The target is a bacterial antibiotic biosynthesis monooxygenase: MNTLSSPGEPFVVEYIRYRIPPERAEDFVAAYRAAAVPLRESAHCLGYELTRCVEEADRWILRIHWTSVADHLEKFRRSTHFRDFFSHIAPFVDQIDEMQHYDVALAG

The starting design is an 80-residue minibinder: NKNLKGMSKPDQTVVIIEDILRRLNHKKNATMLKISYLMSGEDAEKNAKEIKDLKDLLEAVKEQVAIVKARLRAARKAAQ

In silico complex, binder last:
């Protein structure tokens, strides 16, 4: 699943906003390439996207579609998939500005 | 930081407080994920002390975030 879910499938969006020094950018993308494997393997993750801000090159967003907040926090976070995911991104977790869930109000 | 040069004193104060808040949020988020990691592992009893210490730290950090947010609101009002 390399794209976001269709509008008809229920989900919540998690935004994880990072501030990453430019000298760490290549390592950061490599870490997320590895972390994407357990995300793709999880039944609770419907899709993800890592993007870099054009205007401020040290800002990044990981956007994850979860089947629900409960599936994310009570199932994924308690799974070996989370342990694998965390192991790859651990060097960067102290750079997270925001990590919250959002309901979709409008999509196009 | 050198990005403060040329700014008014009230604007400099806002930038400084915003940086403090950002670093506190970094610590809050990292602590939350570390707690999740330790709770997802094998025997949670073996990690119980570390989990408790991190939960105590998380609460202390949340209190500091609230204090700094209030300071930021006041600093922004003063910079209007």
């Amino acid at each position: 699943m390399n794209t976001l879910s269709s509008p008809g499938e229920p989900f919540v969006v998690e935004y994880i906003r990072y501030r990453i020094p430019p000298e760490r950018a290549e390592d950061f993308v490599a870490a997320y390439r590895a972390a994407a494997v357990p995300l793709r393997e999880s039944a609770h993750c419907l899709g993800y996207e890592l993007t870099r801000c054009v205007e401020e090159a040290d800002r990044w967003i990981l956007r994850i579609h979860w089947t629900s907040v409960a599936d994310h926090l009570e199932k994924f976070r308690r799974s070996t998939h989370f342990r694998d995911f965390f192991s790859h991104i651990a060097p960067f977790v102290d750079q997270i500005d925001e990590m919250q869930h959002y309901d979709v109000a409008l999509a196009g | 930081n050198k990005n403060l040069k040329g700014m008014s004193k009230p604007d400099q104060t806002v930038v400084i407080i915003e940086d403090i808040l950002r670093r506190l949020n970094h610590k809050k988020n990292a602590t939350m994920l570390k707690i999740s990691y330790l709770m997802s592992g094998e025997d949670a009893e073996k990690n119980a002390k570390e989990i408790k210490d991190l939960k105590d730290l998380l609460e202390a950090v949340k209190e500091q975030v609230a204090i700094v947010k209030a300071r930021l609101r006041a600093a922004r009002k003063a910079a209007q």

The site on the target has a hydrophobic middle formed by Phe82, Phe86, Val93 and Met99. On one side lie Arg77, Arg78 and Arg83, and on the other Asp94, Asp97 and Glu98, with Arg19 nearby. The binder lays its first helix across this surface. Each round makes substitutions in the best binder so far, called the parent. All structures and outcomes here are computed, and only experiments could confirm them.

Q: What happens with histidine in place of Asn25, tyrosine in place of His26 and asparagine in place of Ser40?

A: The variant is less likely to bind, by the model. Tyr26 still rests against the target but lacks histidine's hydrogen bonds to Asp97 and the backbone of Asp94, a plausible cost. Asn40 trades a hydrogen bond to target Arg83 for one to the Arg77 backbone, while position 25 stays peripheral.

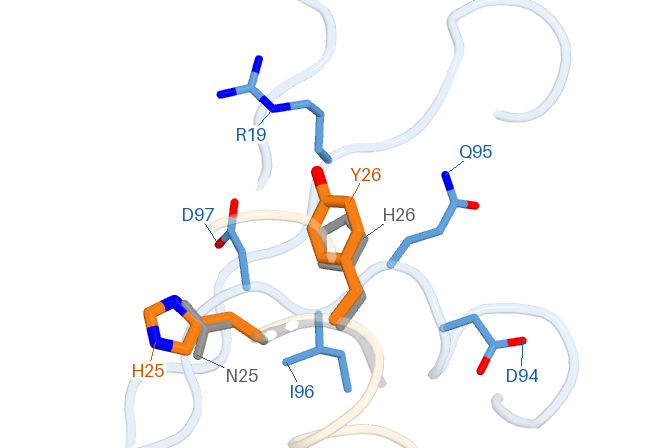
Tyrosine in place of His26 and histidine in place of Asn25 near target Asp94 and Asp97, with old side chains gray, new ones orange and target residues blue. Only one of the repeated predictions is pictured each time, with dashes for its possible hydrogen bonds; the text goes by what most predictions agree on, which may be fewer bonds.

Q: How about phenylalanine in place of Ala30, tyrosine in place of Leu33 and asparagine in place of Tyr37?

A: By the score, this is far inferior. In the parent, Leu33 sits in the target's hydrophobic middle, Ala30 meets Val93, and Tyr37 hydrogen-bonds to Arg83. The variant has no reliable placement, so crowding by the new rings is only a guess.

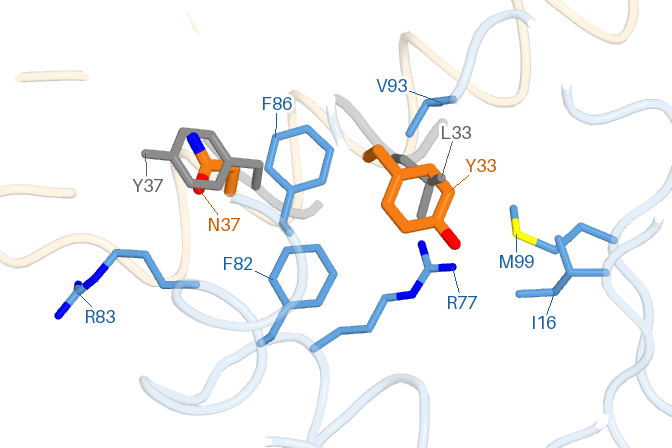
Tyrosine in place of Leu33 and asparagine in place of Tyr37, with target Phe82, Arg83 and Phe86.

Q: What comes of glutamate in place of Arg22 and glutamine in place of Ala30?

A: Binding becomes less likely, by the model. Arg22 lies near the target's Arg19, but Glu22 lies near its Asp97, so one like-charge pairing replaces another. Position 30 moves its contact from target Val93 to Asp94, and the binder's His26 loses its hold on Asp94.

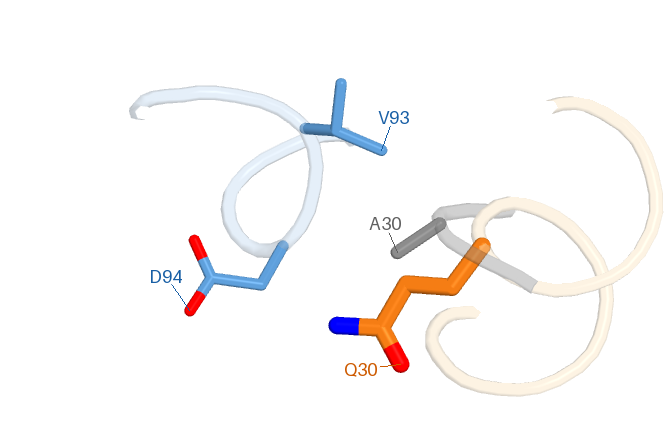
Glutamine in place of Ala30, beside target Val93 and Asp94.

Q: And glutamate in place of His26 with aspartate in place of Leu33?

A: The pair is far inferior by the score. No trustworthy complex emerges, though the parent's geometry suggests two problems: one carboxylate would face the target's Asp94 and Asp97, and the other its hydrophobic middle.

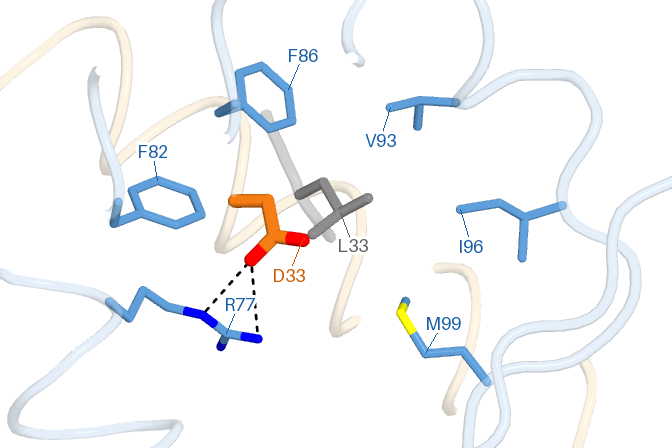
Aspartate in place of Leu33, with target Phe82, Phe86, Val93 and Met99.

Q: What follows from isoleucine in place of both Met32 and Leu33, histidine in place of Lys34 and arginine in place of Tyr37?

A: The model finds this design much less likely to bind. Its position on the target is uncertain, so contacts cannot explain why. Isoleucine branches closer to the backbone than leucine and may fit differently, and Tyr37's ring is no longer available to target Phe86.

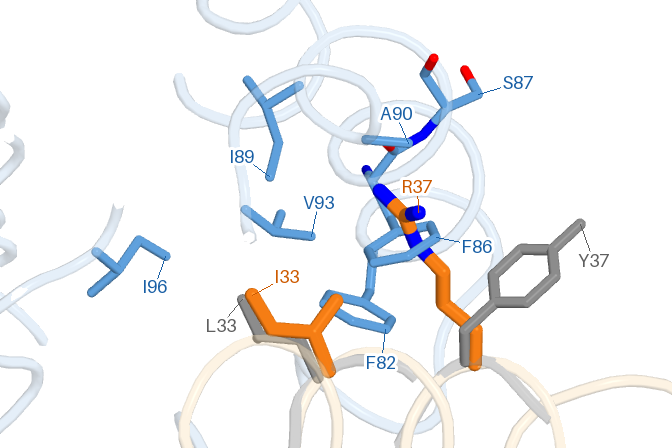
Isoleucine in place of Leu33 and arginine in place of Tyr37, overlaid on the parent's pose near target Phe82 and Phe86.

Q: How does the binder fare with tyrosine in place of Asn29 and proline in place of Ala44?

A: It is superior by the score and becomes the parent. Asn29's hydrogen bond to the backbone of target Ile96 gives way to a ring lying along Ile96, Asp97, Glu98 and Met99, although the binder's Met32 eases off Met99. The broader coverage probably helps, but Pro44, which has no lasting target contact, could contribute indirectly.

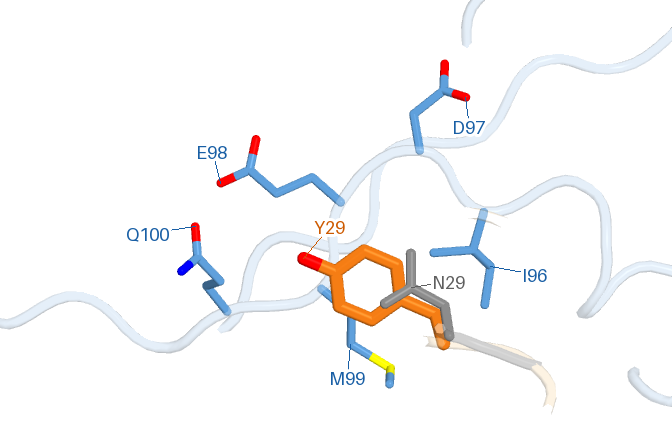
Tyrosine in place of Asn29, along target Ile96 through Gln100.

Q: What about glycine in place of Asn1 and valine in place of Thr13?

A: The score is essentially unchanged, and the parent stays. Neither position, one at the chain's start and one in the first helix, engages the target steadily before or after.

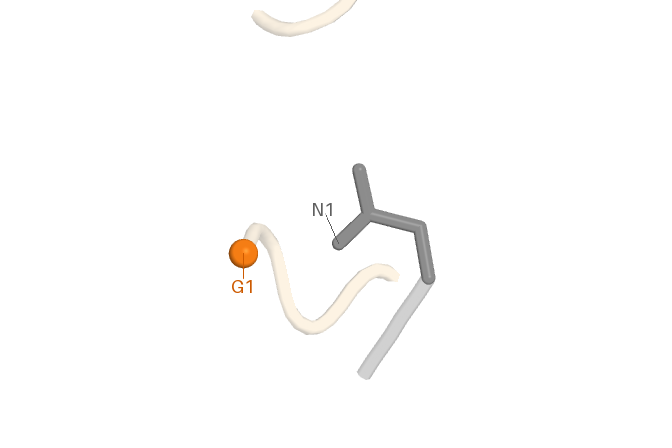
Glycine in place of Asn1, with the parent overlaid on the new pose and no target residue close enough to show.

Q: What is the effect of arginine in place of Tyr29, leucine in place of Lys34 and alanine in place of Ser36?

A: By the model, binding is far less likely. Arg29 hydrogen-bonds to the backbone of target Asp97 but keeps only Met99 of the ring's packing partners. Ala36 has no hydroxyl to offer target Arg77, and Leu34 merely grazes Phe86, as lysine does. The binder's Arg22 and His26 also lose packing, so the cost may be shared.

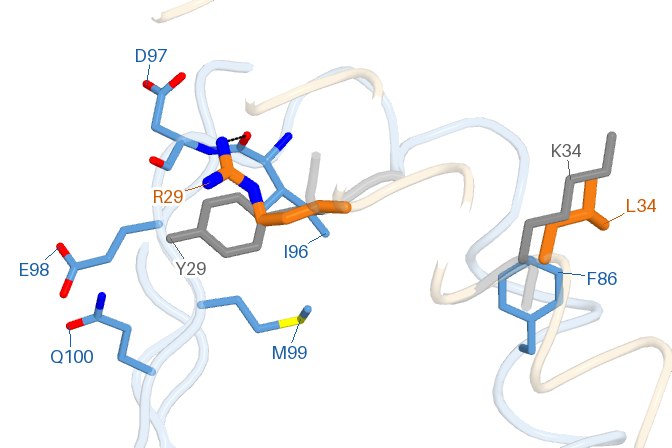
Arginine in place of Tyr29 and leucine in place of Lys34, with target Phe86, Asp97 and Met99.

Q: What happens with glutamate in place of Met32, aspartate in place of Leu33 and tryptophan in place of Gly41?

A: The result is greatly inferior by the score. Both acids form salt bridges with target Arg77, and Trp41 leans on Arg83. However, the binder shifts, and position 33 lets go of target Val93 and Met99. The new charge pairs apparently cannot make up for the disturbed hydrophobic fit.

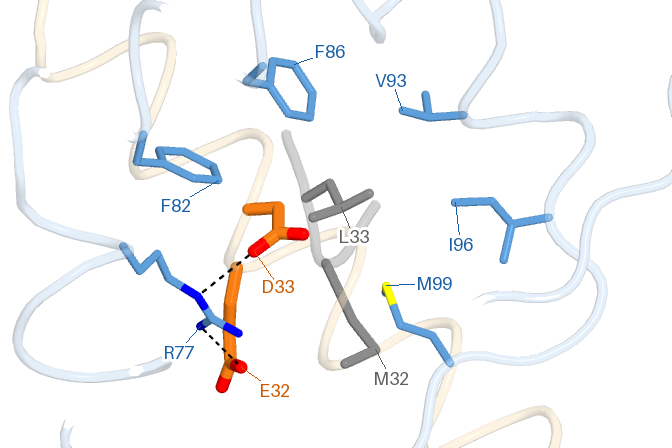
Aspartate in place of Leu33 and glutamate in place of Met32, near target Arg77, Phe82 and Phe86.

Q: How about glutamate in place of Arg22, tyrosine in place of Asn25, serine in place of Tyr29 and lysine in place of Ala30?

A: This combination is much less likely to bind, by the model. Little Ser29 packs only against target Ile96, Glu22 again meets the like charge of Asp97, and Tyr25 hardly reaches the surface. The drawbacks seem to outweigh a new salt bridge from Lys30 to target Asp94.

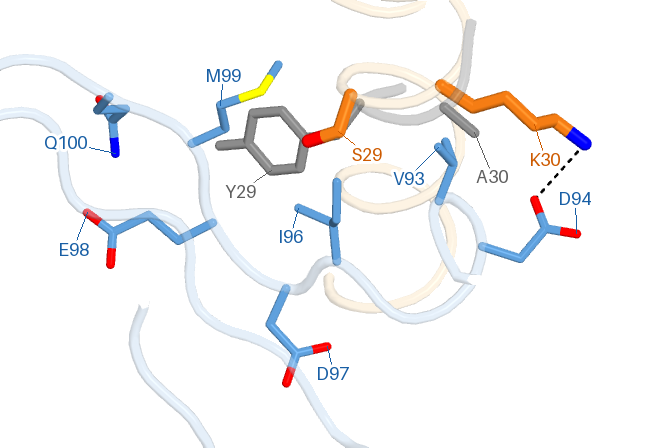
Serine in place of Tyr29 and lysine in place of Ala30, with target Asp94, Ile96 and Met99.

Q: What comes of glycine in place of Ala30, aspartate in place of Gly41, lysine in place of Glu42 and alanine in place of Val61?

A: The design is more likely to bind, by the model, and all four substitutions carry forward. In the binder's loop, Asp41 forms a salt bridge with target Arg83, which glycine only brushes. Gly30 gives up packing on target Val93 and Asp94, while the binder's Lys34 gains a salt bridge to Asp94. The two bridges are the likeliest explanation, since Lys42 and Ala61 make no steady contact.

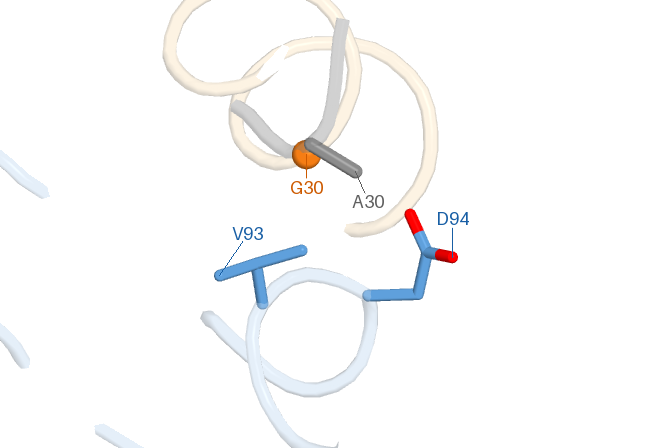
Glycine in place of Ala30, beside target Val93 and Asp94.

Q: And tyrosine in place of Arg22, methionine in place of Tyr29, valine in place of Leu33 and histidine in place of Lys34?

A: The score rates it far inferior. There is no dependable bound structure to inspect, but the round replaces the ring along the target's strand, the leucine in its hydrophobic middle and the lysine paired with its Asp94. Any of these could matter.

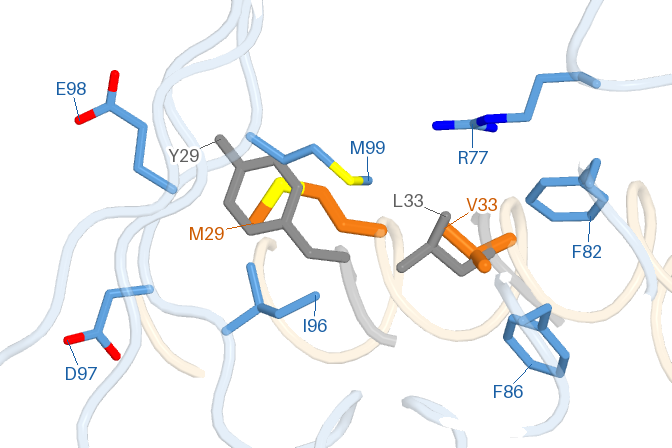
Methionine in place of Tyr29 and valine in place of Leu33, with target Phe82, Phe86, Ile96 and Met99.

Q: What follows from tyrosine in place of Arg22, aspartate in place of Ser36 and glutamate in place of Ser40?

A: Binding is far less likely, according to the model. Asp36 turns a hydrogen bond with target Arg77 into a salt bridge, but Tyr22 loses arginine's packing on Asp97. Glu40 stops packing on target Arg83, holds it only by a backbone hydrogen bond, and forms no salt bridge despite the nearby arginines. The losses at 22 and 40 are the more plausible causes.

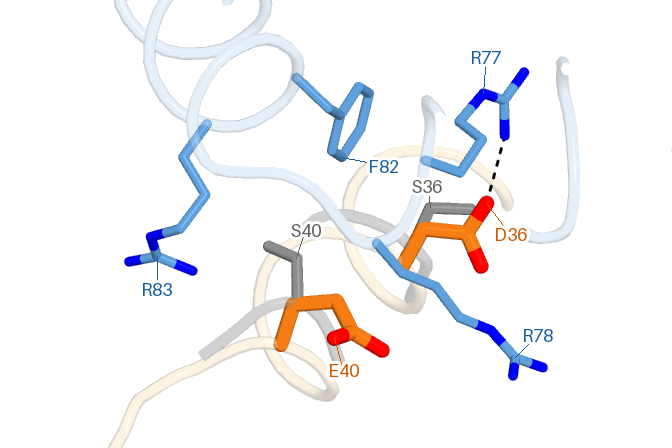
Glutamate in place of Ser40 and aspartate in place of Ser36, among target Arg77, Arg78, Phe82 and Arg83.

Q: How does the binder fare with tryptophan in place of Arg22, valine in place of Tyr29 and glutamine in place of Asp41?

A: It comes out far inferior by the score. Trp22 gains a hydrogen bond to target Asp97, but Val29 covers only Ile96 and Met99, and neutral Gln41 drops the salt bridge to Arg83. The binder's Tyr37 and Lys34 also lose their polar links, suggesting a wider loosening.

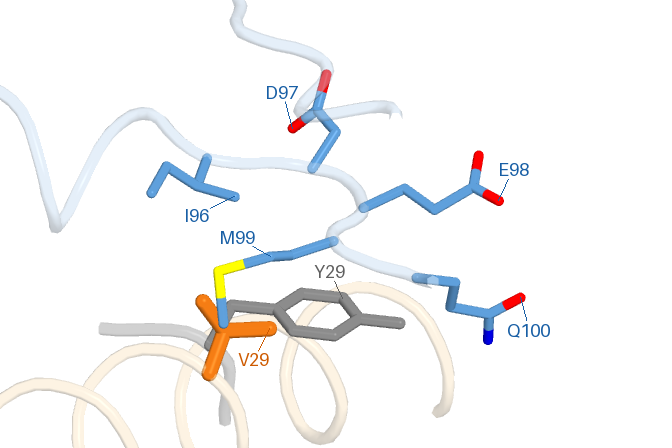
Valine in place of Tyr29, along target Ile96 through Gln100.

Q: What about arginine in place of His26, glutamate in place of Lys34, histidine in place of Asp41 and alanine in place of Pro44?

A: By the score, the variant is inferior. Arg26 makes a salt bridge with target Asp97 but leaves Ile96. Glu34 and His41 forfeit the bridges to target Asp94 and Arg83, and Tyr37 loses its hydrogen bonds, which probably tips the balance. Position 44 remains off the interface.

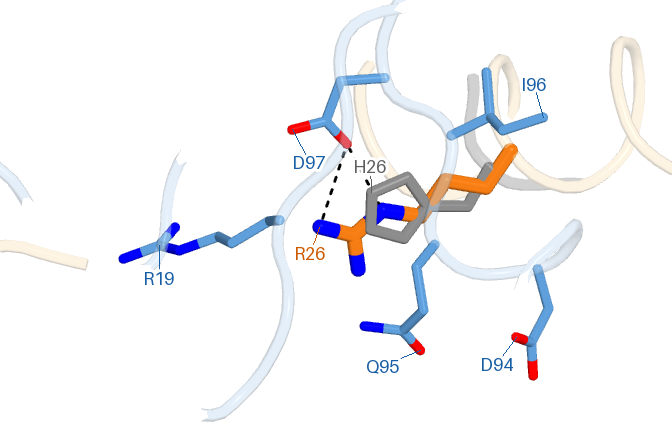
Arginine in place of His26, near target Asp94, Gln95, Ile96 and Asp97.

Q: What is the effect of isoleucine in place of Met32, aspartate in place of Ser36 and leucine in place of Met39?

A: The model judges it more likely to bind, making it the new parent. Ile32 settles against target Met99 and Leu39 against Arg78, where the methionines make little or no contact. Asp36 replaces serine's hydrogen bond with salt bridges to both Arg77 and Arg78 of the target. No substitution is isolated here, but Ile32 and Asp36 both appear in earlier losing rounds, so a poor combination need not rule out its members.

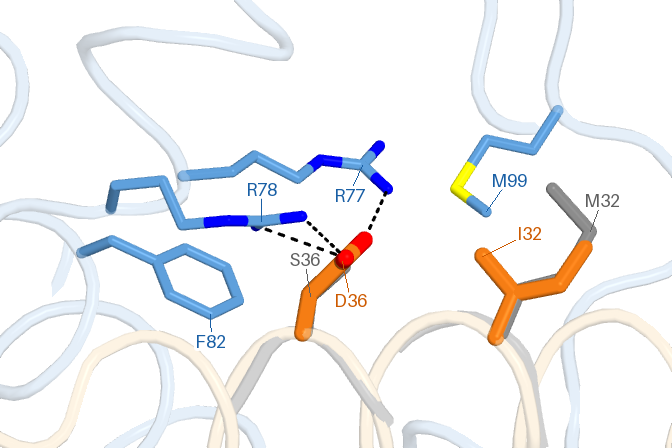
Aspartate in place of Ser36 and isoleucine in place of Met32, with target Arg77, Arg78, Phe82 and Met99.

Q: What happens with glutamate in place of Ile20 and arginine in place of both Asn25 and Lys34?

A: Binding is about equally likely, by the model, so the parent is kept. Arg34 preserves lysine's salt bridge with target Asp94, suggesting that either positive side chain serves. Position 25 still only skims the target, and position 20 has no steady contact.

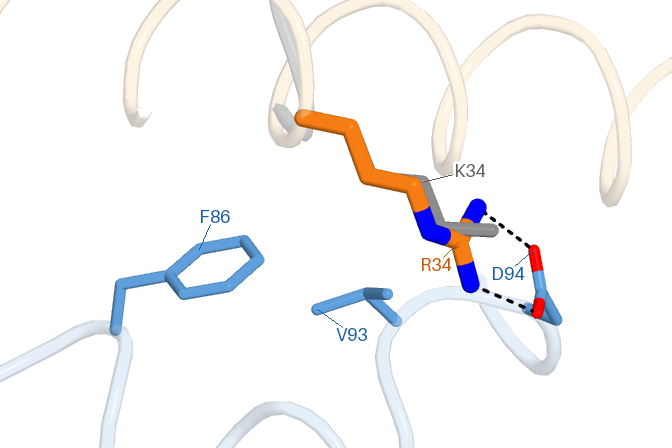
Arginine in place of Lys34, near target Phe86, Val93 and Asp94.

The best design, far superior to the start by the score and with a confidently predicted interface, combines the substitutions of the sixth, eleventh and sixteenth rounds: NKNLKGMSKPDQTVVIIEDILRRLNHKKYGTILKIDYLLSDKDPEKNAKEIKDLKDLLEAAKEQVAIVKARLRAARKAAQ

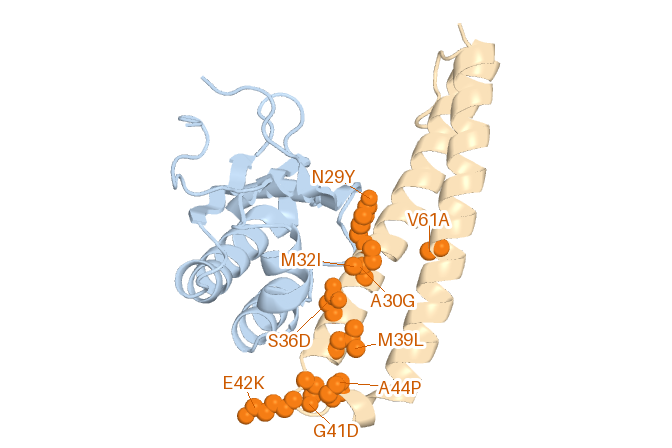
The final complex, with the target pale blue, the binder pale orange and side chains that differ from the start as orange spheres.

For this target, the predictions favor a helix with a hydrophobic center and complementary charges on either side. At the center, binder Leu33 meets target Phe82, Phe86, Val93 and Met99. Every round that replaces it fares far worse, even with isoleucine or valine, though always alongside other substitutions. Around it, the favored binder has a broad ring at 29 along the target's strand, isoleucine at 32 against Met99, and Tyr37 against Phe86 and Arg83.

Toward the target's arginines, the predictions favor aspartates at binder positions 36 and 41, with leucine at 39 and a small, hydrogen-bonding serine at 40. Toward its aspartates, they favor Arg22, the hydrogen bonds of His26, a small residue at 30 and a positive charge at 34. They argue against an acid at 22 or 33, a smaller side chain at 29, and new salt bridges bought at the expense of the central packing.